# Mutating a nanobody against a bacterial cytotoxin

The surface that this nanobody covers on its target, a bacterial cytotoxin, has three parts: a helix carrying charged and hydrophobic side chains, a loop with adjacent prolines, and strands that display arginines. All structures and outcomes described here come from computation rather than experiment.

Target sequence: MRVVLARQVVDFVRRLPPEPKRRLRRALRDLAAQKGDLRALEPPLEGYCRLRVGGYRGVFSYAKRATIECIFAEQRSVVYELLLERVLDRLRSGQE

Starting nanobody sequence: EVQLVESGGGLVQAGGSLRLSCVASGIDLEGYMIAWYRQPPGNERDWVATILGDKWVYADSVKGRFTVSRDNAKNTLYLQMNSLEPEDTATYYCWDYDNAIWGQGTLVTVSS

This is the structural model for those sequences.
């Protein structure tokens, strides 16, 4: 599968020290083969999955044409704060 | 090992109140995204509420009737349920999104 990284993910990985940067890049590459510590998230976060790499998390979803979209990468609690805000924004937009 | 243990379920008449507890071990609840879910008899699990840090969100069906709170010293999450309706009858579960851990559940029965 093809992995597409959102701008937040690219910027976060770029700012990491060499060692964690290498680990997270490897994990994002392995995601294309659906390898790694992956977990689908339950409602209201359905449709999203998380990738665990030590203290870091990536949030991704499956898109058309065999594409994985990774939309957030951060330390654990920060990534879930970002995701929760995105889901709440979508719920408000979808209702309107 | 992460564990979540629910308690406080029971039989209550419609219009009544009940408080559920979810005690965690292996994690500090304040730092994790945790939810309450419920499974009505013969039906799928429904999301009730989610809490992360000082943020929380409720399903529309329980807004104004249910309140989530956390006691960090006891590492315990509470669900205060008021104005209970027969439709609230379900087994209630805690869920840890990151570790994908369910509690064993606690049954709430609301009689008319």
């Amino acid at each position: 599968m093809r992995v597409v990284l959102a701008r937040q993910v690219v910027d976060f990985v770029r700012r990491l020290p060499p060692e964690p940067k290498r680990r997270l890049r490897r994990a994002l590459r392995d995601l294309a083969a659906q390898k790694g510590d992956l977990r689908a998230l339950e409602p209201p976060l359905e449709g999203y999955c998380r990738l665990r790499v030590g203290g870091y998390r990536g949030v991704f979803s499956y898109a058309k044409r065999a594409t994985i979209e990774c939309i957030f990468a951060e330390q654990r609690s920060v990534v879930y704060e970002l995701l929760l805000e995105r889901v709440l924004d979508r719920l408000r937009s979808g209702q309107e | 090992e992460v564990q979540l243990v629910e308690s406080g379920g029971g039989l209550v008449q419609a219009g009544g109140s009940l408080r559920l507890s979810c005690v965690a071990s292996g994690i500090d609840l304040e730092g994790y995204m945790i939810a309450w879910y419920r499974q009505p008899p013969g039906n799928e699990r429904d999301w009730v509420a989610t809490i992360l840090g000082d943020k929380w969100v409720y399903a529309d069906s329980v807004k104004g009737r249910f309140t989530v709170s956390r006691d960090n010293a006891k590492n315990t999450l509470y669900l205060q349920m008021n104005s209970l309706e027969p439709e609230d009858t379900a087994t209630y579960y805690c869920w840890d999104y990151d570790n994908a851990i369910w509690g064993q559940g606690t049954l709430v029965t609301v009689s008319s």

Numbering runs sequentially along each chain, not by an antibody scheme. Mutations are always in the binder, and each variant is compared with the parent, the best design up to that point.

## 1. M33L

What happens when M33L puts a branched side chain into CDR1?

The variant is superior by the score and becomes the parent. Methionine rests against target L45 and Y80, whereas leucine keeps only Y80. The contacts alone do not explain the gain, though the less flexible leucine may fit at lower cost.

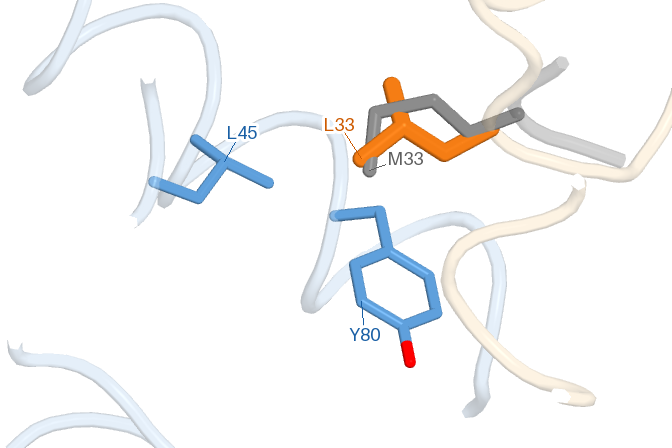
M33L is shown with the old side chain in gray, the new one in orange, and target L45 and Y80 in blue. The close-ups each come from a single predicted structure, whose polar contacts are dashed; the text goes by what most predictions agree on, which may be fewer bonds.

## 2. G31D+K55R+V57P+Y97W

How does G31D+K55R+V57P+Y97W, spanning all three CDRs, fare?

It is predicted to diminish binding sharply, and no reliable pose emerges. In the parent, binder Y97 lies against target E42 and L45 and hydrogen-bonds to the P43 backbone, while binder V57 meets target L88. Tryptophan could crowd the loop or proline could distort CDR2, but neither is tested alone.

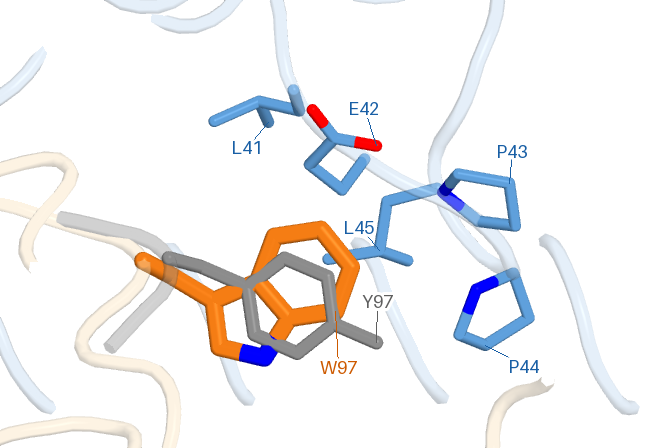
Y97W is shown beside the target loop from L41 to L45.

## 3. D98N

What follows when D98N removes a negative charge from CDR3?

Expected affinity drops steeply, and the binder cannot be placed with confidence. Binder D98 forms salt bridges with target R50 and R57 and a hydrogen bond with target Y80. Asparagine has nearly the same shape but is neutral, which suggests that the charge is essential.

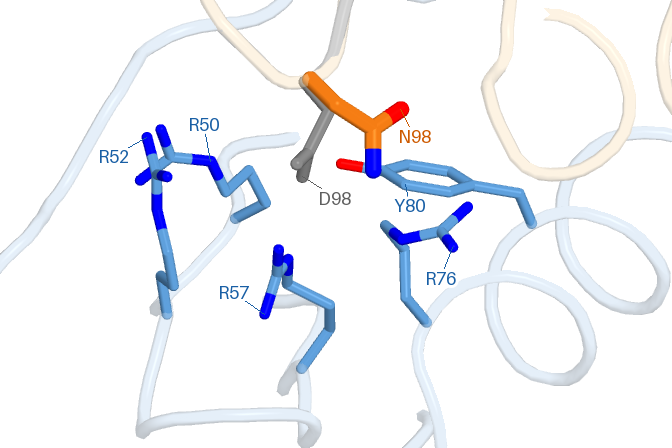
D98N is overlaid on the parent's pose, with target R50, R52, R57, R76 and Y80.

## 4. T50S

Does it matter that T50S trims a methyl group from CDR2?

The variant is inferior by the score. Threonine grazes target P44 and L84, while serine brushes only P44. Even this light nonpolar contact may be useful, and a new contact between binder K55 and target E81 does not compensate.

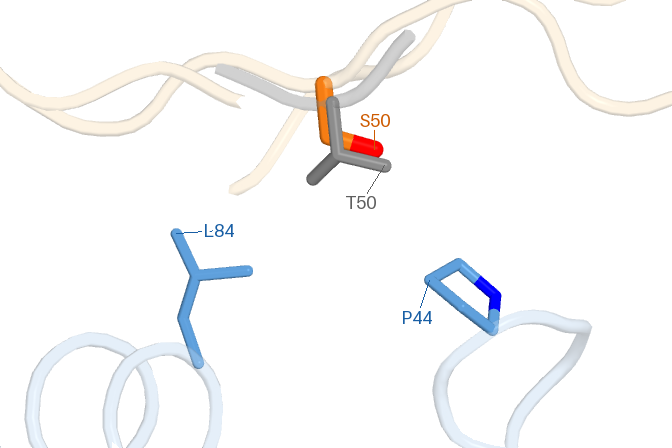
T50S appears with target P44 and L84.

## 5. G31T+Y32Q+T50I+D98I

Where does G31T+Y32Q+T50I+D98I stand against the parent?

It is far inferior by the score, with no dependable model of the complex. Isoleucine cannot reproduce the salt bridges of binder D98, and Y32Q removes a ring that lies against target R76. Given D98N, the lost charge is a likely cause, although the other mutations may contribute.

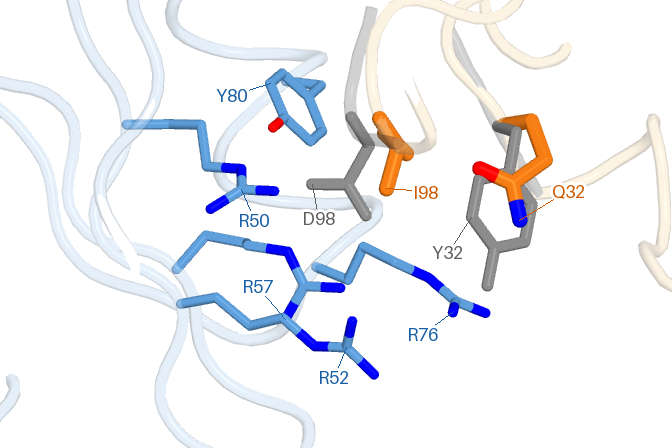
D98I and Y32Q are drawn with target R50, R52, R57, R76 and Y80.

## 6. G31D+W95E+Y97F+N99P

What is the effect of G31D+W95E+Y97F+N99P, which mostly alters CDR3?

The set is expected to reduce affinity greatly, and its pose is uncertain. Binder W95 and Y97 both contact target E42 in the parent, and binder N99 hydrogen-bonds to target R52. Glutamate at 95 might repel E42, and proline lacks asparagine's polar side chain, but the effects cannot be separated.

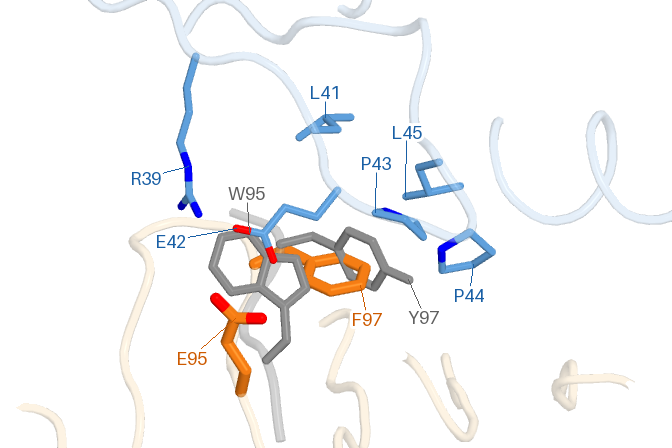
Y97F and W95E are shown with target R39 and the loop from L41 to L45.

## 7. Y32F+L33V+L52G+V57K

How does the design respond to Y32F+L33V+L52G+V57K, opposite the target helix?

Predicted binding is much diminished, leaving no trustworthy pose. In the parent, binder L33 and L52 cover target Y80, and binder V57 touches target L88. Shrinking the leucines and placing a charge by L88 plausibly dismantles this hydrophobic patch.

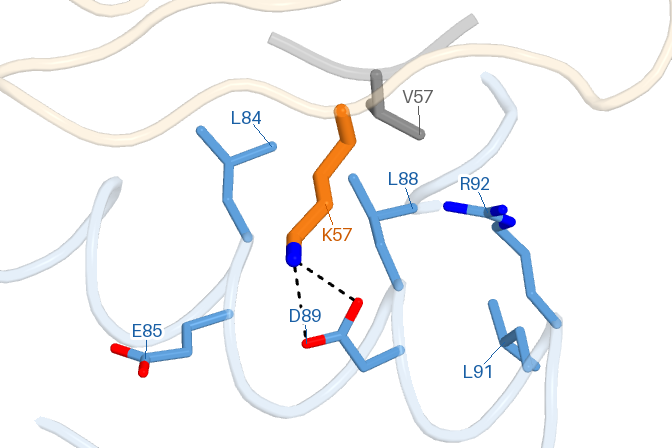
V57K is shown near target L84, E85, L88 and R92.

## 8. A100W

What does a large aromatic side chain do when A100W adds it to CDR3?

It is expected to reduce affinity. Tryptophan leans on target R39 just as alanine does. Aromatic rings can stack favorably on arginine, but here the bulk gains no new partner and may be hard to accommodate.

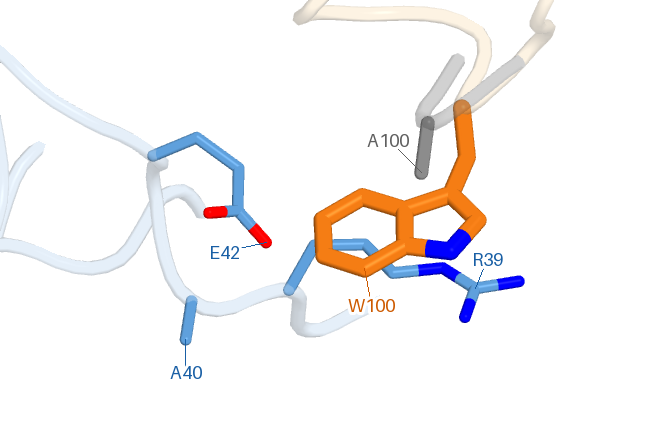
A100W appears with target R39, A40 and E42.

## 9. W95K

How does W95K, an exchange of ring for positive charge, turn out?

By the score, it is far inferior. Lysine forms a salt bridge with target E42, where tryptophan had simply packed, and binder K55 gains one with target E81. Exposed ion pairs compete with water, so they probably cannot repay the loss of the broad ring.

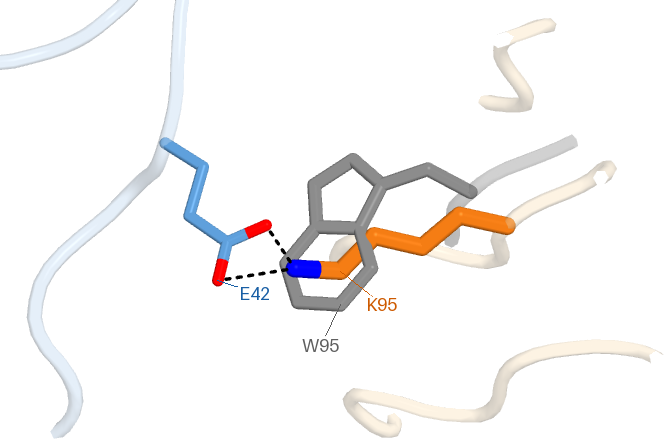
W95K is shown next to target E42.

## 10. Y32F

What changes when Y32F takes a hydroxyl from CDR1?

Predicted binding is essentially unchanged, and the parent stays. Either ring sits against target R76, suggesting that the hydroxyl adds little.

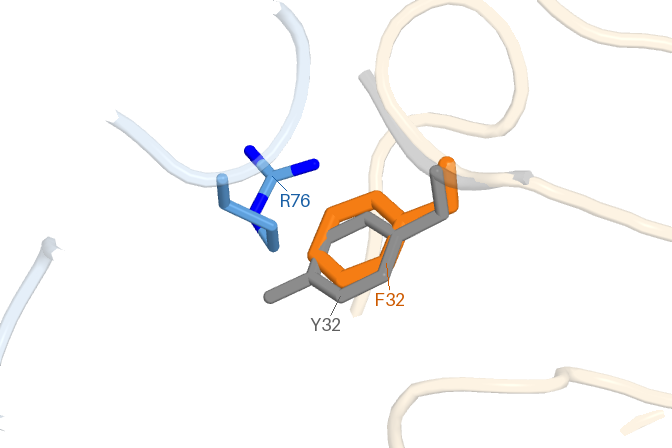
Y32F is drawn beside target R76.

## 11. L29I+G31D+L33M+A100R

What comes of L29I+G31D+L33M+A100R, which restores the starting methionine?

The combination is predicted to diminish binding severely and yields no convincing pose. L33M undoes an earlier gain, and A100R puts a positive charge where alanine meets target R39. Both are plausible causes, whereas binder L29 has no lasting target contact to lose.

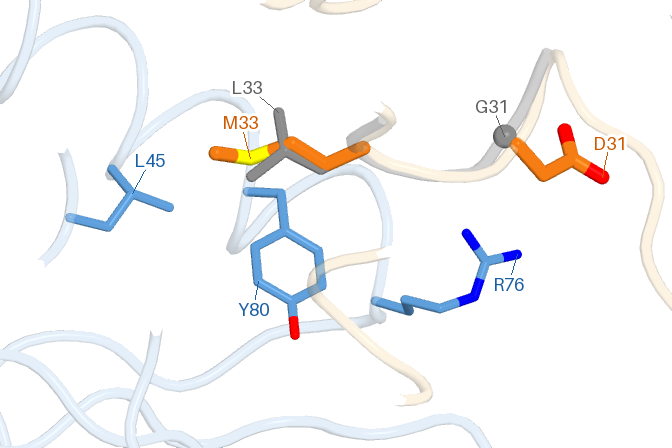
L33M and G31D are overlaid on the parent's pose, with target L45, R76 and Y80.

## 12. A100G

What happens when A100G removes a CDR3 side chain altogether?

This mutation is predicted to boost binding and joins M33L in the parent. Alanine presses on target R39, while glycine only skims it. Together with A100W, this suggests that room or backbone freedom matters more here than side-chain contact.

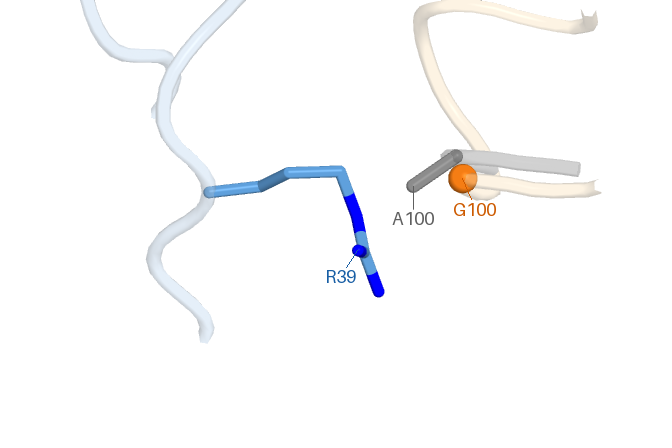
A100G is shown with target R39.

## 13. L33F

How does L33F, a larger hydrophobic residue in CDR1, compare?

It is expected to reduce affinity sharply. Phenylalanine reaches target L45 and L84 as well as leucine's partner, Y80. As with methionine, wider contact accompanies a poorer result, perhaps because a longer side chain disturbs the fit around it.

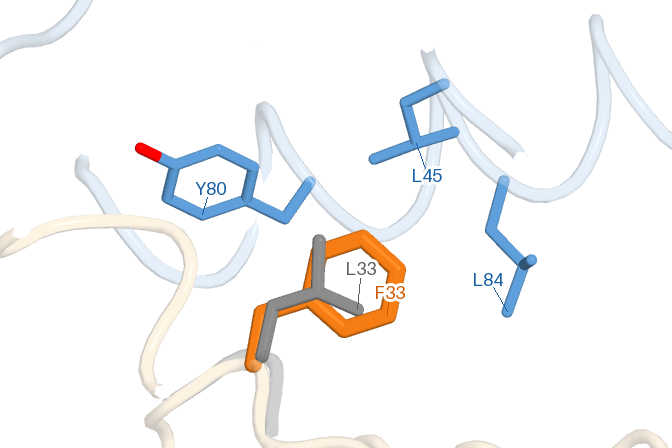
L33F appears among target L45, Y80 and L84.

## 14. G31D+L33P+K55I+N99D

What results when G31D+L33P+K55I+N99D makes the binder more negative?

The variant is inferior by the score. Binder D31 keeps the backbone hydrogen bond to target R76, binder P33 still meets target Y80, and binder D99 turns a hydrogen bond with target R52 into a salt bridge. K55I trades a salt bridge with target E85 for packing against E81 and L84. That trade or the rigid proline may be the cost.

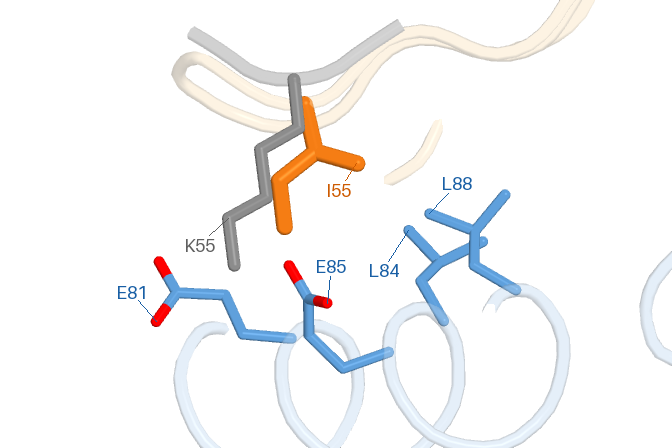
K55I is shown with target E81, L84, E85 and L88.

## 15. D98E

What does D98E do by lengthening the side chain while keeping its charge?

Predicted binding falls heavily, and the model settles on no clear pose. Aspartate fits among target R50, R57, R76 and Y80, and an extra methylene presumably misplaces the carboxylate. Taken with D98N, this implies that both charge and reach matter.

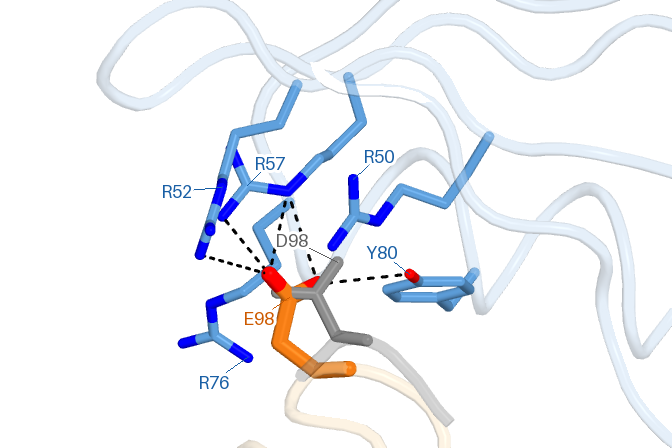
D98E is drawn with target R50, R52, R57, R76 and Y80.

## 16. G31D+G53N+W56T+V57I

How does G31D+G53N+W56T+V57I, centered on CDR2, perform?

It is expected to enhance affinity, and all four mutations pass into the parent. Binder D31 adds a salt bridge to its backbone hydrogen bond with target R76. Binder N53 hydrogen-bonds to target E81, where glycine had no stable contact. Isoleucine at 57 retains valine's contact with target L88, and binder position 56 stays uninvolved.

The new polar contacts may explain the gain, but no mutation is isolated. G31D also occurs in several inferior variants, which shows how little a combination reveals about one member.

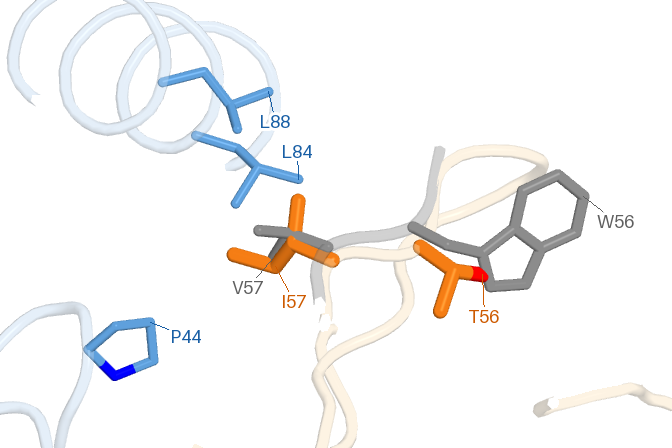
V57I and W56T are shown with target P44, L84 and L88.

## 17. G100R

What follows when G100R gives CDR3 a long, basic side chain?

The variant is far inferior by the score. Arginine hydrogen-bonds to the backbone of target A40 but lies against the like-charged target R39. Binder D31 also loses its salt bridge with target R76, and binder D98 its packing against target R57. Repulsion and bulk seem to unsettle the wider interface.

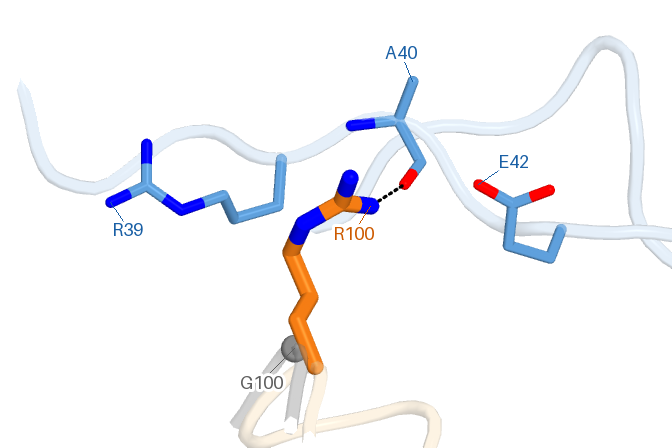
G100R appears with target R39, A40 and E42.

## 18. L29V

Does shortening a CDR1 leucine with L29V make a difference?

Expected affinity stays about level, so the parent is kept. Neither side chain engages the target consistently. Binder D98 loses its packing against target R57 but keeps the salt bridge, with no evident penalty.

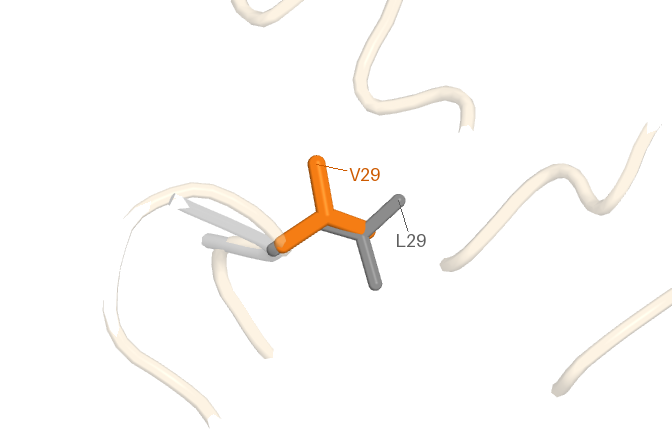
L29V is shown with no target residue near enough to draw.

## The resulting design

The best design is variant 16, which carries G31D+M33L+G53N+W56T+V57I+A100G relative to the start. It is far superior to the starting nanobody by the score, although its interface is predicted with only moderate confidence.

Final sequence: EVQLVESGGGLVQAGGSLRLSCVASGIDLEDYLIAWYRQPPGNERDWVATILNDKTIYADSVKGRFTVSRDNAKNTLYLQMNSLEPEDTATYYCWDYDNGIWGQGTLVTVSS

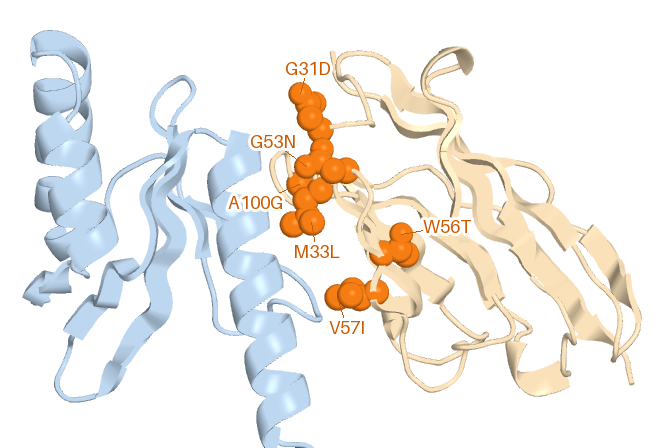
The final complex shows the target in pale blue and the binder in pale orange, with side chains that differ from the start as orange spheres.

## What this target wants from a binder

Above all, the predictions favor aspartate at binder position 98, paired with target R50 and R57 and hydrogen-bonded to Y80. The binder's aromatic Y37, W47, W95 and Y97 cover the target's proline loop, although only W95 is tested alone.

Along the target helix, the favored design places aliphatic residues at binder positions 33, 52 and 57 against target Y80, L84 and L88. Around them, binder D31, N53 and K55 complement target R76, E81 and E85, with their individual contributions unresolved. Binder position 32 accepts tyrosine or phenylalanine, position 50 prefers threonine to serine, and position 100 does best with glycine.

The predictions argue against changing the charge or length of binder D98, replacing W95 with lysine, enlarging L33, or placing bulk or positive charge beside target R39, even when the change adds a contact.